User: The target is an acylphosphatase from Pontibacter.

Target sequence: MENKDKKRVAMRIHGRVQGVFFRASTQGKALELGLYGFVQNEPDGTVYLEAEGKPEALKELEKWAHQGPDRARVEKVEVEEKEGLAGFERFEQRR

Starting minibinder: QQARRDARRMMRLLDRLEGYIERGELSLEQIIEKLRRELARERSPNMRRFIESLIDDTKEQIKELAKMLRRRRQQ

Folding the sequences together gives this model.
Amino acid sequence: MENKDKKRVAMRIHGRVQGVFFRASTQGKALELGLYGFVQNEPDGTVYLEAEGKPEALKELEKWAHQGPDRARVEKVEVEEKEGLAGFERFEQRR
Amino acid sequence: QQARRDARRMMRLLDRLEGYIERGELSLEQIIEKLRRELARERSPNMRRFIESLIDDTKEQIKELAKMLRRRRQQ
């Protein structure tokens, strides 16, 4: 069952990551991987996301996040596994 | 399966926009115009929200560019 396999992770992405379609690109990539959650711009200039799904898909999203969309310049990705599932049913861009 | 189809459409649209910007083929204002035309004919609620987010993001890019240019002229 999918929910028995699922994990939830948070990522904070540093660099030139706002104003480069990062949120939109994350949404597309996450849905391609079958992941649900959200992504948002932070006032400190970082991008913050939470994603929920199969561990292998989460690793692929993390690998992608180190690159980001073409015009991004990612300097650091901080990853934290979260306790429990949030039960996300879609992947959203938040403001 | 619908989510996967939406994801593919999202990624293709992003690829095209990134290409237009990188090659200097369209201005950011022209990208907004193109996205508004696509939004007008889009029926998928998820794709409509996605296109709206791209329009908003592009408007923010225009604002940030204008701020950057003002700061450079003041220096």
């Amino acid at each position: 069952m999918e929910n028995k396999d699922k994990k939830r992770v948070a990522m904070r992405i540093h660099g030139r990551v706002q104003g480069v379609f990062f949120r939109a690109s994350t949404q597309g990539k996450a849905l391609e991987l079958g992941l649900y959650g959200f992504v948002q711009n932070e006032p400190d200039g970082t991008v913050y996301l939470e994603a929920e799904g199969k561990p292998e898909a989460l690793k692929e999203l993390e690998k992608w996040a180190h690159q980001g969309p073409d015009r991004a310049r990612v300097e650091k990705v901080e990853v934290e596994e979260k306790e429990g599932l949030a039960g996300f049913e879609r992947f959203e861009q938040r403001r | 399966q619908q989510a996967r189809r939406d994801a593919r459409r999202m990624m293709r649209l992003l690829d095209r926009l990134e290409g237009y910007i990188e090659r200097g083929e369209l201005s950011l204002e022209q990208i907004i115009e193109k996205l508004r035309r696509e939004l007008a004919r889009e029926r998928s609620p998820n794709m409509r929200r996605f296109i709206e987010s791209l329009i908003d993001d592009t408007k923010e890019q225009i604002k940030e560019l204008a701020k950057m240019l003002r700061r450079r002229r003041q220096q």

Advisor: Every structure here is computed, and each verdict on binding comes from a prediction of the interface rather than a measurement.

User: What does p.Ala7Gln + p.Leu14Ser do to the starting design?

Advisor: This mutant is predicted to bind much more weakly. Both positions lie in the binder's first helix, where Ala7 rests against the target's Leu31 and Glu32, and Leu14 lies across its Phe21, Ala24 and Ser25. The mutant cannot be placed reliably on the target, so its contacts are unknown. Glutamine may crowd the space around alanine, and serine gives up a large nonpolar surface, but the pair cannot tell us which matters more. The starting design remains the reference for comparison.

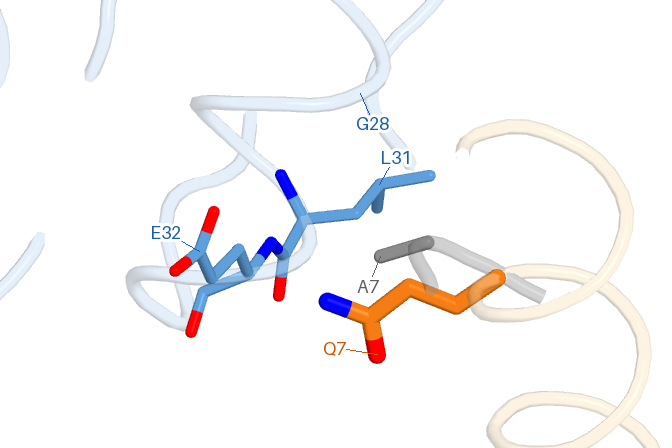
The p.Ala7Gln site with target Gly28, Leu31 and Glu32; close-ups show the old side chain in gray, the new one in orange and target residues in blue. Throughout, dashed lines are the polar contacts of just the one model drawn; the text follows the consensus of the predictions, so the two can differ.

User: And p.Leu14Ala alone?

Advisor: The predicted effect is strongly negative, and no dependable binding arrangement emerges. Alanine suits a helix well, so the likely problem is lost bulk: a methyl group cannot cover the target's Phe21, Ala24 and Ser25 as leucine does. This suggests that shrinking position 14 could also be enough to explain the previous mutant.

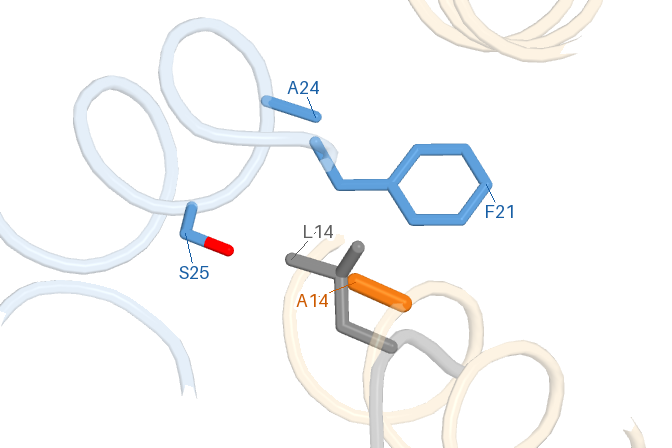
Binder substitution p.Leu14Ala beside target Phe21, Ala24 and Ser25.

User: How does p.Ala7Lys + p.Met10Glu compare?

Advisor: It is predicted to bind far more weakly than the reference. Met10 sits about a helical turn from Ala7 and lies against the target's Gln27, Gly28 and Leu31. Together the substitutions put two charges where nonpolar side chains meet the target's helix, and burying a charge costs its favorable contact with water. That is a plausible cause, though the mutant's placement is too uncertain to show it or to separate the two changes.

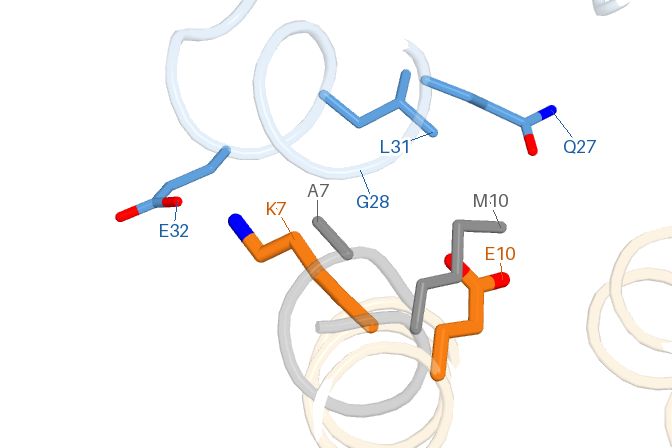
The p.Ala7Lys + p.Met10Glu sites with target Gln27, Gly28, Leu31 and Glu32.

User: What about p.Ile21Asp?

Advisor: Predicted binding is weaker. Ile21, toward the end of the first helix, leans on Arg71 in a target loop. Aspartate keeps that contact and adds a salt bridge to the arginine, yet the design loses ground. A salt bridge near water often yields little net benefit, and it may not repay the loss of isoleucine's nonpolar surface. Ile21 stays.

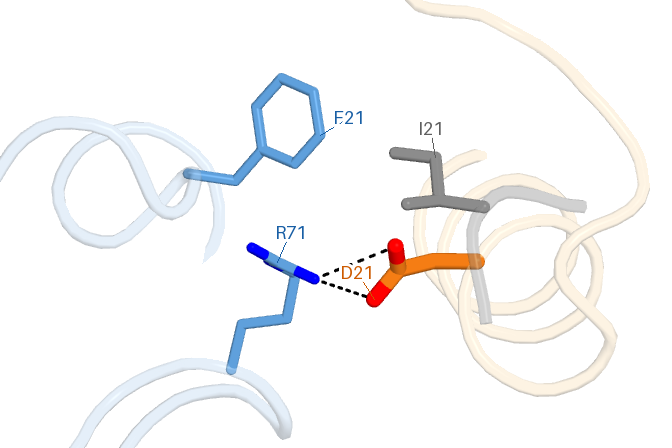
Binder substitution p.Ile21Asp near target Phe21 and Arg71.

User: What happens with p.Met10Arg?

Advisor: On its own, this substitution has a large negative predicted effect. Of methionine's partners on the target, arginine retains Gly28 but loses Gln27 and Leu31. Both side chains are long and flexible, so length is evidently not enough. Arginine's charged tip probably favors water over the patch that methionine covers.

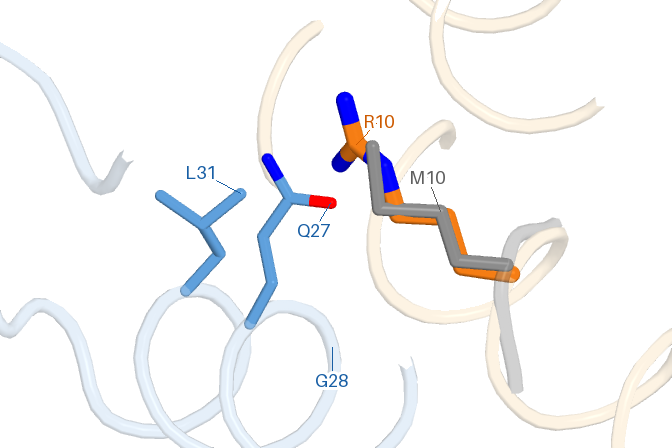
Position 10 in p.Met10Arg, with target Gln27, Gly28 and Leu31.

User: And in the binder's third helix, p.Asp56Leu?

Advisor: That mutant is predicted to bind more tightly. Asp56 forms a salt bridge with Arg95 at the target's C-terminus, and leucine replaces it with nonpolar contact against the same residue. Arg95 now pairs with the binder's Asp57 and Glu60, while Glu60 also pairs with the target's Arg23. The gain may come from leucine covering part of the arginine while neighboring acids take over its charge. Leu56 is carried forward, and this mutant becomes the reference.

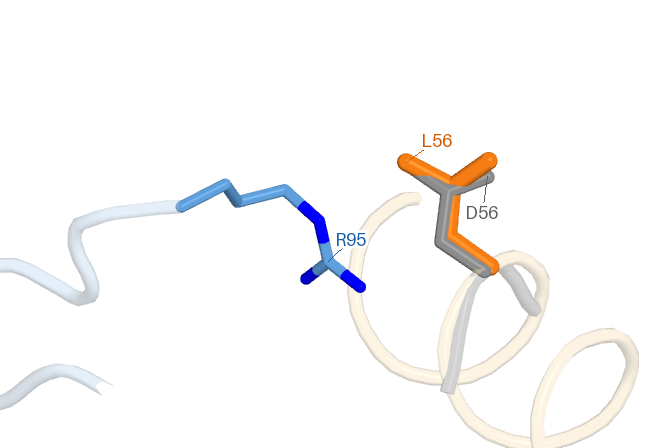
Binder substitution p.Asp56Leu next to target Arg95.

User: On that reference, what does p.Met10Gln + p.Asp57Phe do?

Advisor: The prediction is for much weaker binding. In the reference, Asp57 of the third helix touches the target's Phe21 and forms salt bridges with its Arg23 and Arg95. Phenylalanine cannot make those bridges, and glutamine puts a polar amide where Met10 meets the target's Gln27, Gly28 and Leu31. Either could be costly. With no trustworthy model of the mutant bound, the blame cannot be divided.

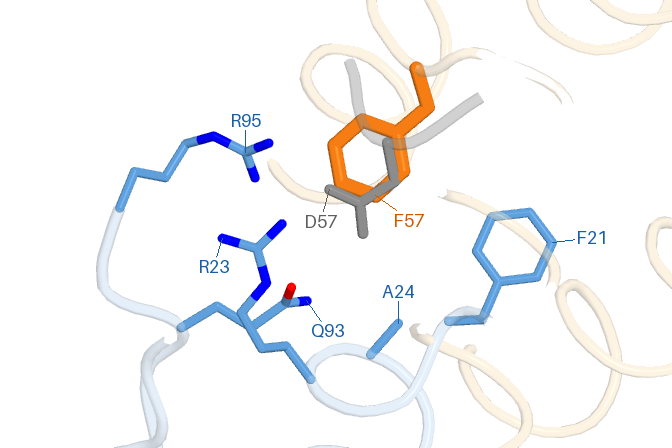
The p.Asp57Phe site, with the mutant laid onto the reference pose, among target Phe21, Arg23, Ala24, Gln93 and Arg95.

User: What is the result for p.Met10Glu + p.Gln61Met?

Advisor: The predicted effect is negative, and by a wide margin. Glu10 makes a hydrogen bond to the target's Gln27 but gives up methionine's close fit against Gln27, Gly28 and Leu31. In the third helix, Met61 still touches the target's Gly19 and Phe21, as Gln61 does, but lacks its hydrogen bond to Arg71. Elsewhere, the binder's Glu18 loses a salt bridge with Arg71, and its Ile21 gains contact with Phe21. The result fits a dislike of charge at position 10, though the losses around Arg71 may contribute too.

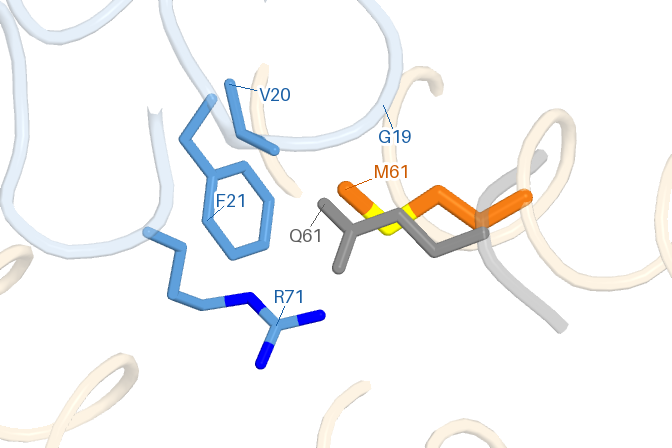
Binder substitution p.Gln61Met with target Gly19, Val20, Phe21 and Arg71.

User: How about p.Ala7Pro + p.Asp57Leu?

Advisor: This pair is predicted to bind far more weakly, and its position on the target is unresolved. Proline lacks the backbone hydrogen that a helix needs for hydrogen bonding, so it may distort the first helix beside the target's Leu31 and Glu32. Leucine at 57 could still touch the target's Phe21 but cannot balance the charges of Arg23 and Arg95. Neither explanation is tested separately here.

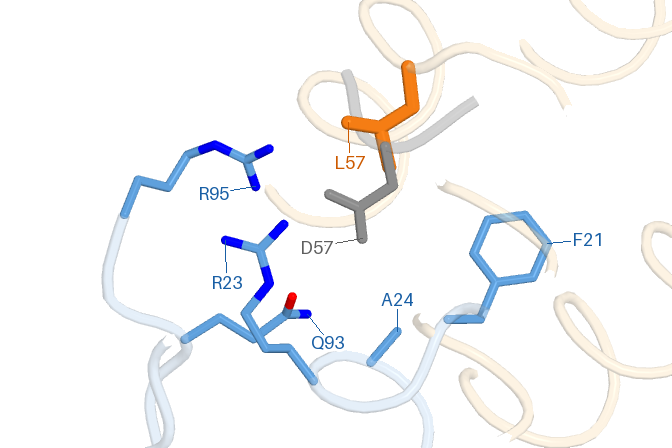
The p.Asp57Leu site, with the mutant overlaid on the reference pose, near target Phe21, Arg23, Ala24, Gln93 and Arg95.

User: What does p.Ala7Gly + p.Glu22Ile give?

Advisor: It gives a positive predicted effect. Glu22, late in the first helix, sits close to the target's Asp70, an acid facing an acid. Isoleucine removes that repulsion and settles against Asp70 and Arg71. Gly7 only grazes the target's Gly28, Leu31 and Glu32, but new contacts appear nearby: the binder's Gln1 hydrogen-bonds to Tyr36, Arg4 meets Gly34, and Arg8 meets Glu32. Meanwhile, Leu56 loses most of its contact with Arg95, and Glu60 loses both salt bridges.

Relief of the repulsion may help, as may a closer approach of the helix at glycine, but neither substitution can claim the credit alone. Both join Leu56 in the new reference.

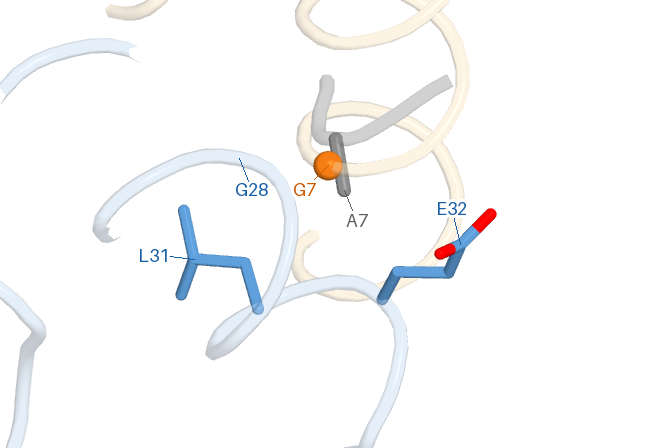
Binder substitution p.Ala7Gly facing target Gly28, Leu31 and Glu32.

User: How does p.Met11Trp fare?

Advisor: It is predicted to bind more weakly. Met11, in the first helix, lies against the target's Ser25, Gly28 and Lys29. Tryptophan keeps the latter two and reaches Glu32 and Trp64, but leaves Ser25. Farther away, the binder loses Gln1's hydrogen bond to Tyr36, Arg4's contact with Gly34 and Glu18's hydrogen bond to the backbone of Asp70. Losses at both ends suggest that the rigid ring shifts the whole helix, so Met11 is retained.

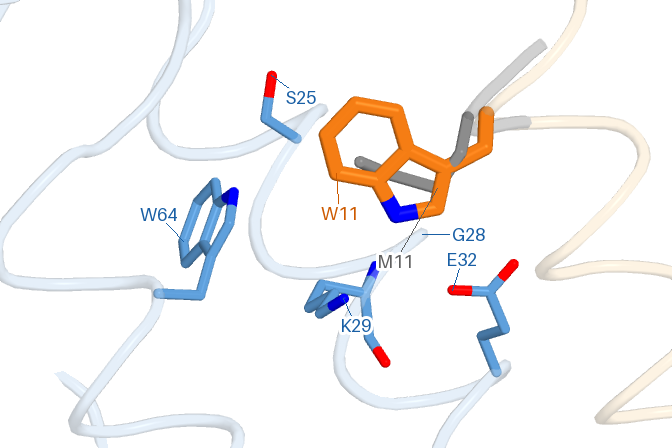
Position 11 in p.Met11Trp, with target Ser25, Gly28, Lys29, Glu32 and Trp64.

User: And p.Leu56Tyr?

Advisor: Predicted binding is essentially unchanged. Leu56 only brushes the target's Arg95 in this reference, and tyrosine makes fuller contact with it. Aromatic rings often sit well against arginine, but that brings no clear benefit here. The position seems to accept either uncharged side chain, and leucine stays.

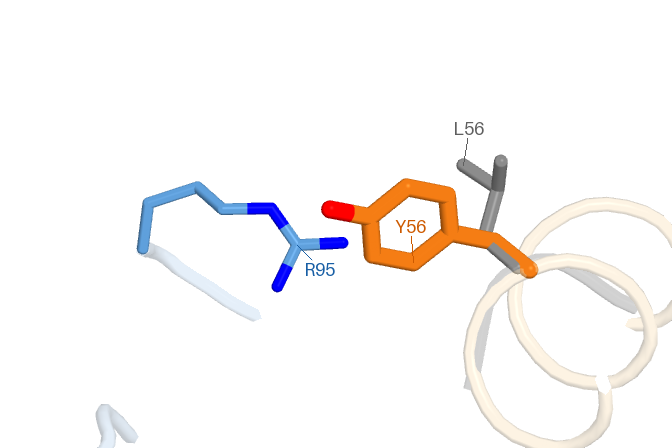
Binder substitution p.Leu56Tyr alongside target Arg95.

User: What about p.Gln1Trp?

Advisor: The predicted effect is neutral. Gln1, in the loop at the binder's N-terminus, hydrogen-bonds to the target's Tyr36, whereas tryptophan finds no lasting partner. Chain ends tend to be mobile and wet, which may be why this bond counts for so little. The reference keeps Gln1.

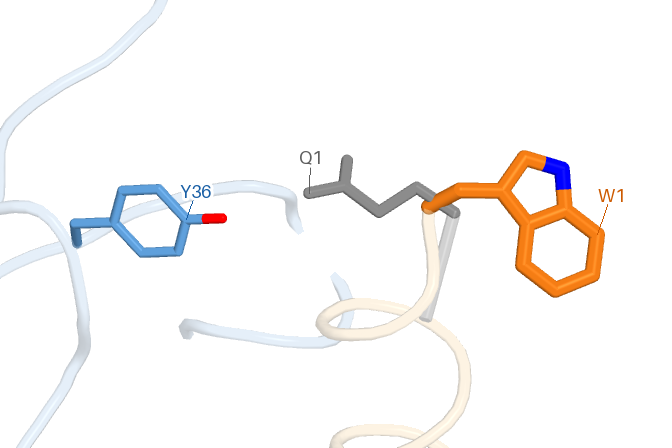
The p.Gln1Trp site with target Tyr36.

User: What does p.Arg8Lys do?

Advisor: The mutant is predicted to bind about as tightly as the reference. Lysine preserves the positive charge at this first-helix position and, like arginine, lies against the target's Glu32. The hydrogen bond from the binder's Gln1 to Tyr36 disappears, again at no evident cost. The substitution is not adopted.

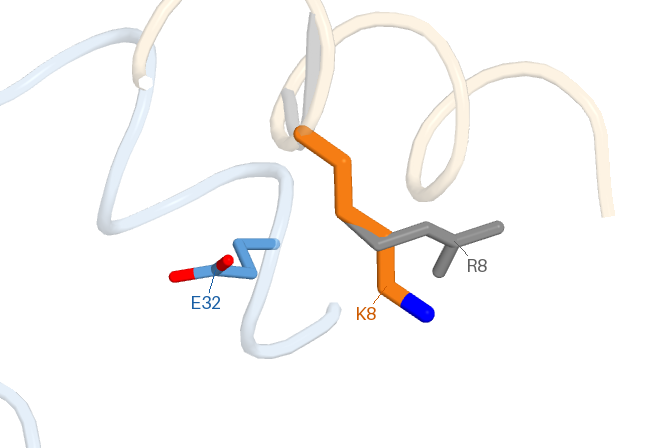
Binder substitution p.Arg8Lys beside target Glu32.

User: And p.Gln61Tyr?

Advisor: Here the predicted effect is negative. Tyrosine touches the target's Val20, Phe21 and Arg71, but gives up glutamine's contact with Gly19 and its hydrogen bond to Arg71. The first helix also changes partners: Leu17 and Ile21 now meet the target's Phe21, while Leu14 loses it, Met11 loses Ser25 and Arg8 loses Glu32. The ring may be too bulky for this spot, disturbing contacts that matter more than those it adds. Gln61 remains.

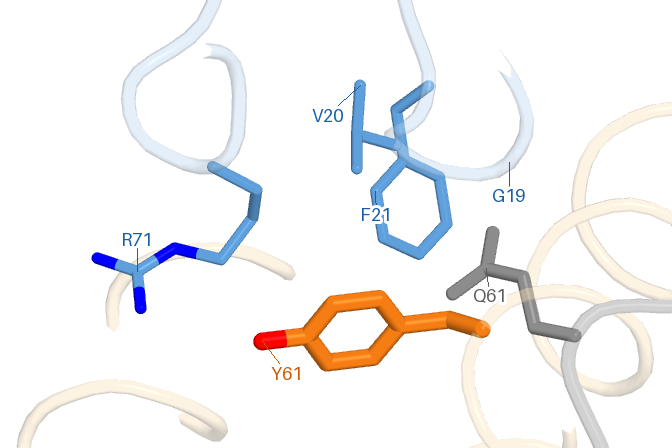
Position 61 in p.Gln61Tyr, with target Gly19, Val20, Phe21 and Arg71.

User: What happens with p.Phe50Arg?

Advisor: The mutant is predicted to bind more weakly than the reference. Phe50, in the third helix, covers the target's Ala24, whereas arginine meets Gln27 instead. The binder's Leu54 picks up Ala24, Glu18 rests against Arg71, and Glu60 regains its salt bridge with Arg23. However, Met10 loses its hold on Gln27, Gly28 and Leu31. Phenylalanine may therefore both cover a nonpolar spot and help keep Met10 in place. It stays.

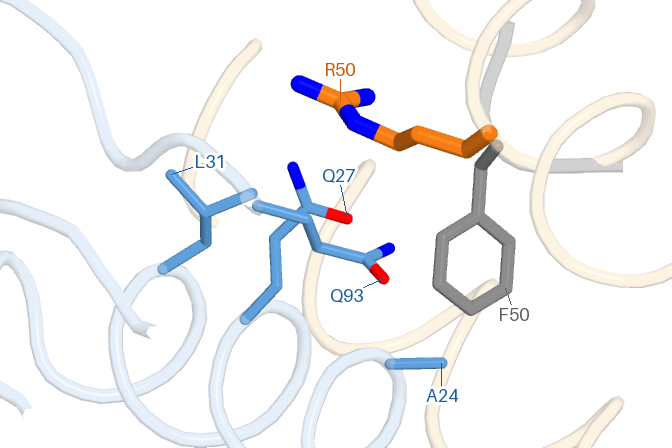
Binder substitution p.Phe50Arg near target Ala24, Gln27, Leu31 and Gln93.

User: Which design is best overall?

Advisor: The one carrying p.Ala7Gly + p.Glu22Ile + p.Asp56Leu. It is predicted to bind more tightly than the starting design, and its interface is modelled with confidence.

Final sequence: QQARRDGRRMMRLLDRLEGYIIRGELSLEQIIEKLRRELARERSPNMRRFIESLILDTKEQIKELAKMLRRRRQQ

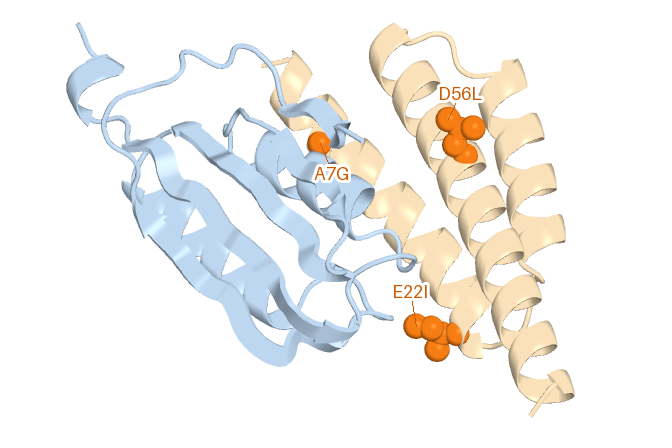
The whole final complex, with the target in pale blue, the binder in pale orange and side chains that differ from the start as orange spheres.

User: So what does this target want from a binder?

Advisor: The predictions favor a nonpolar face against the target's Phe21 and its helix from Ala24 to Leu31. The binder's Leu14 and Met10 matter most clearly, supported by Met11 and Phe50. Avoid shrinking 14, putting charge at 10 or 50, or placing a ring as large as tryptophan at 11. Position 7 is small in every favored design, although its substitutions all come paired with others.

Around the target's Asp70 and Arg71, the predictions favor isoleucine over aspartate at binder position 21 and glutamine over tyrosine at 61. Isoleucine at 22 is favored in combination with Gly7. Near the target's Arg23 and Arg95, they favor an uncharged residue at 56, and the acid at 57 seems worth keeping, though it is never changed alone. Positions 1 and 8 tolerate the substitutions tried. Throughout, an added salt bridge or a bigger side chain is best judged by what it displaces.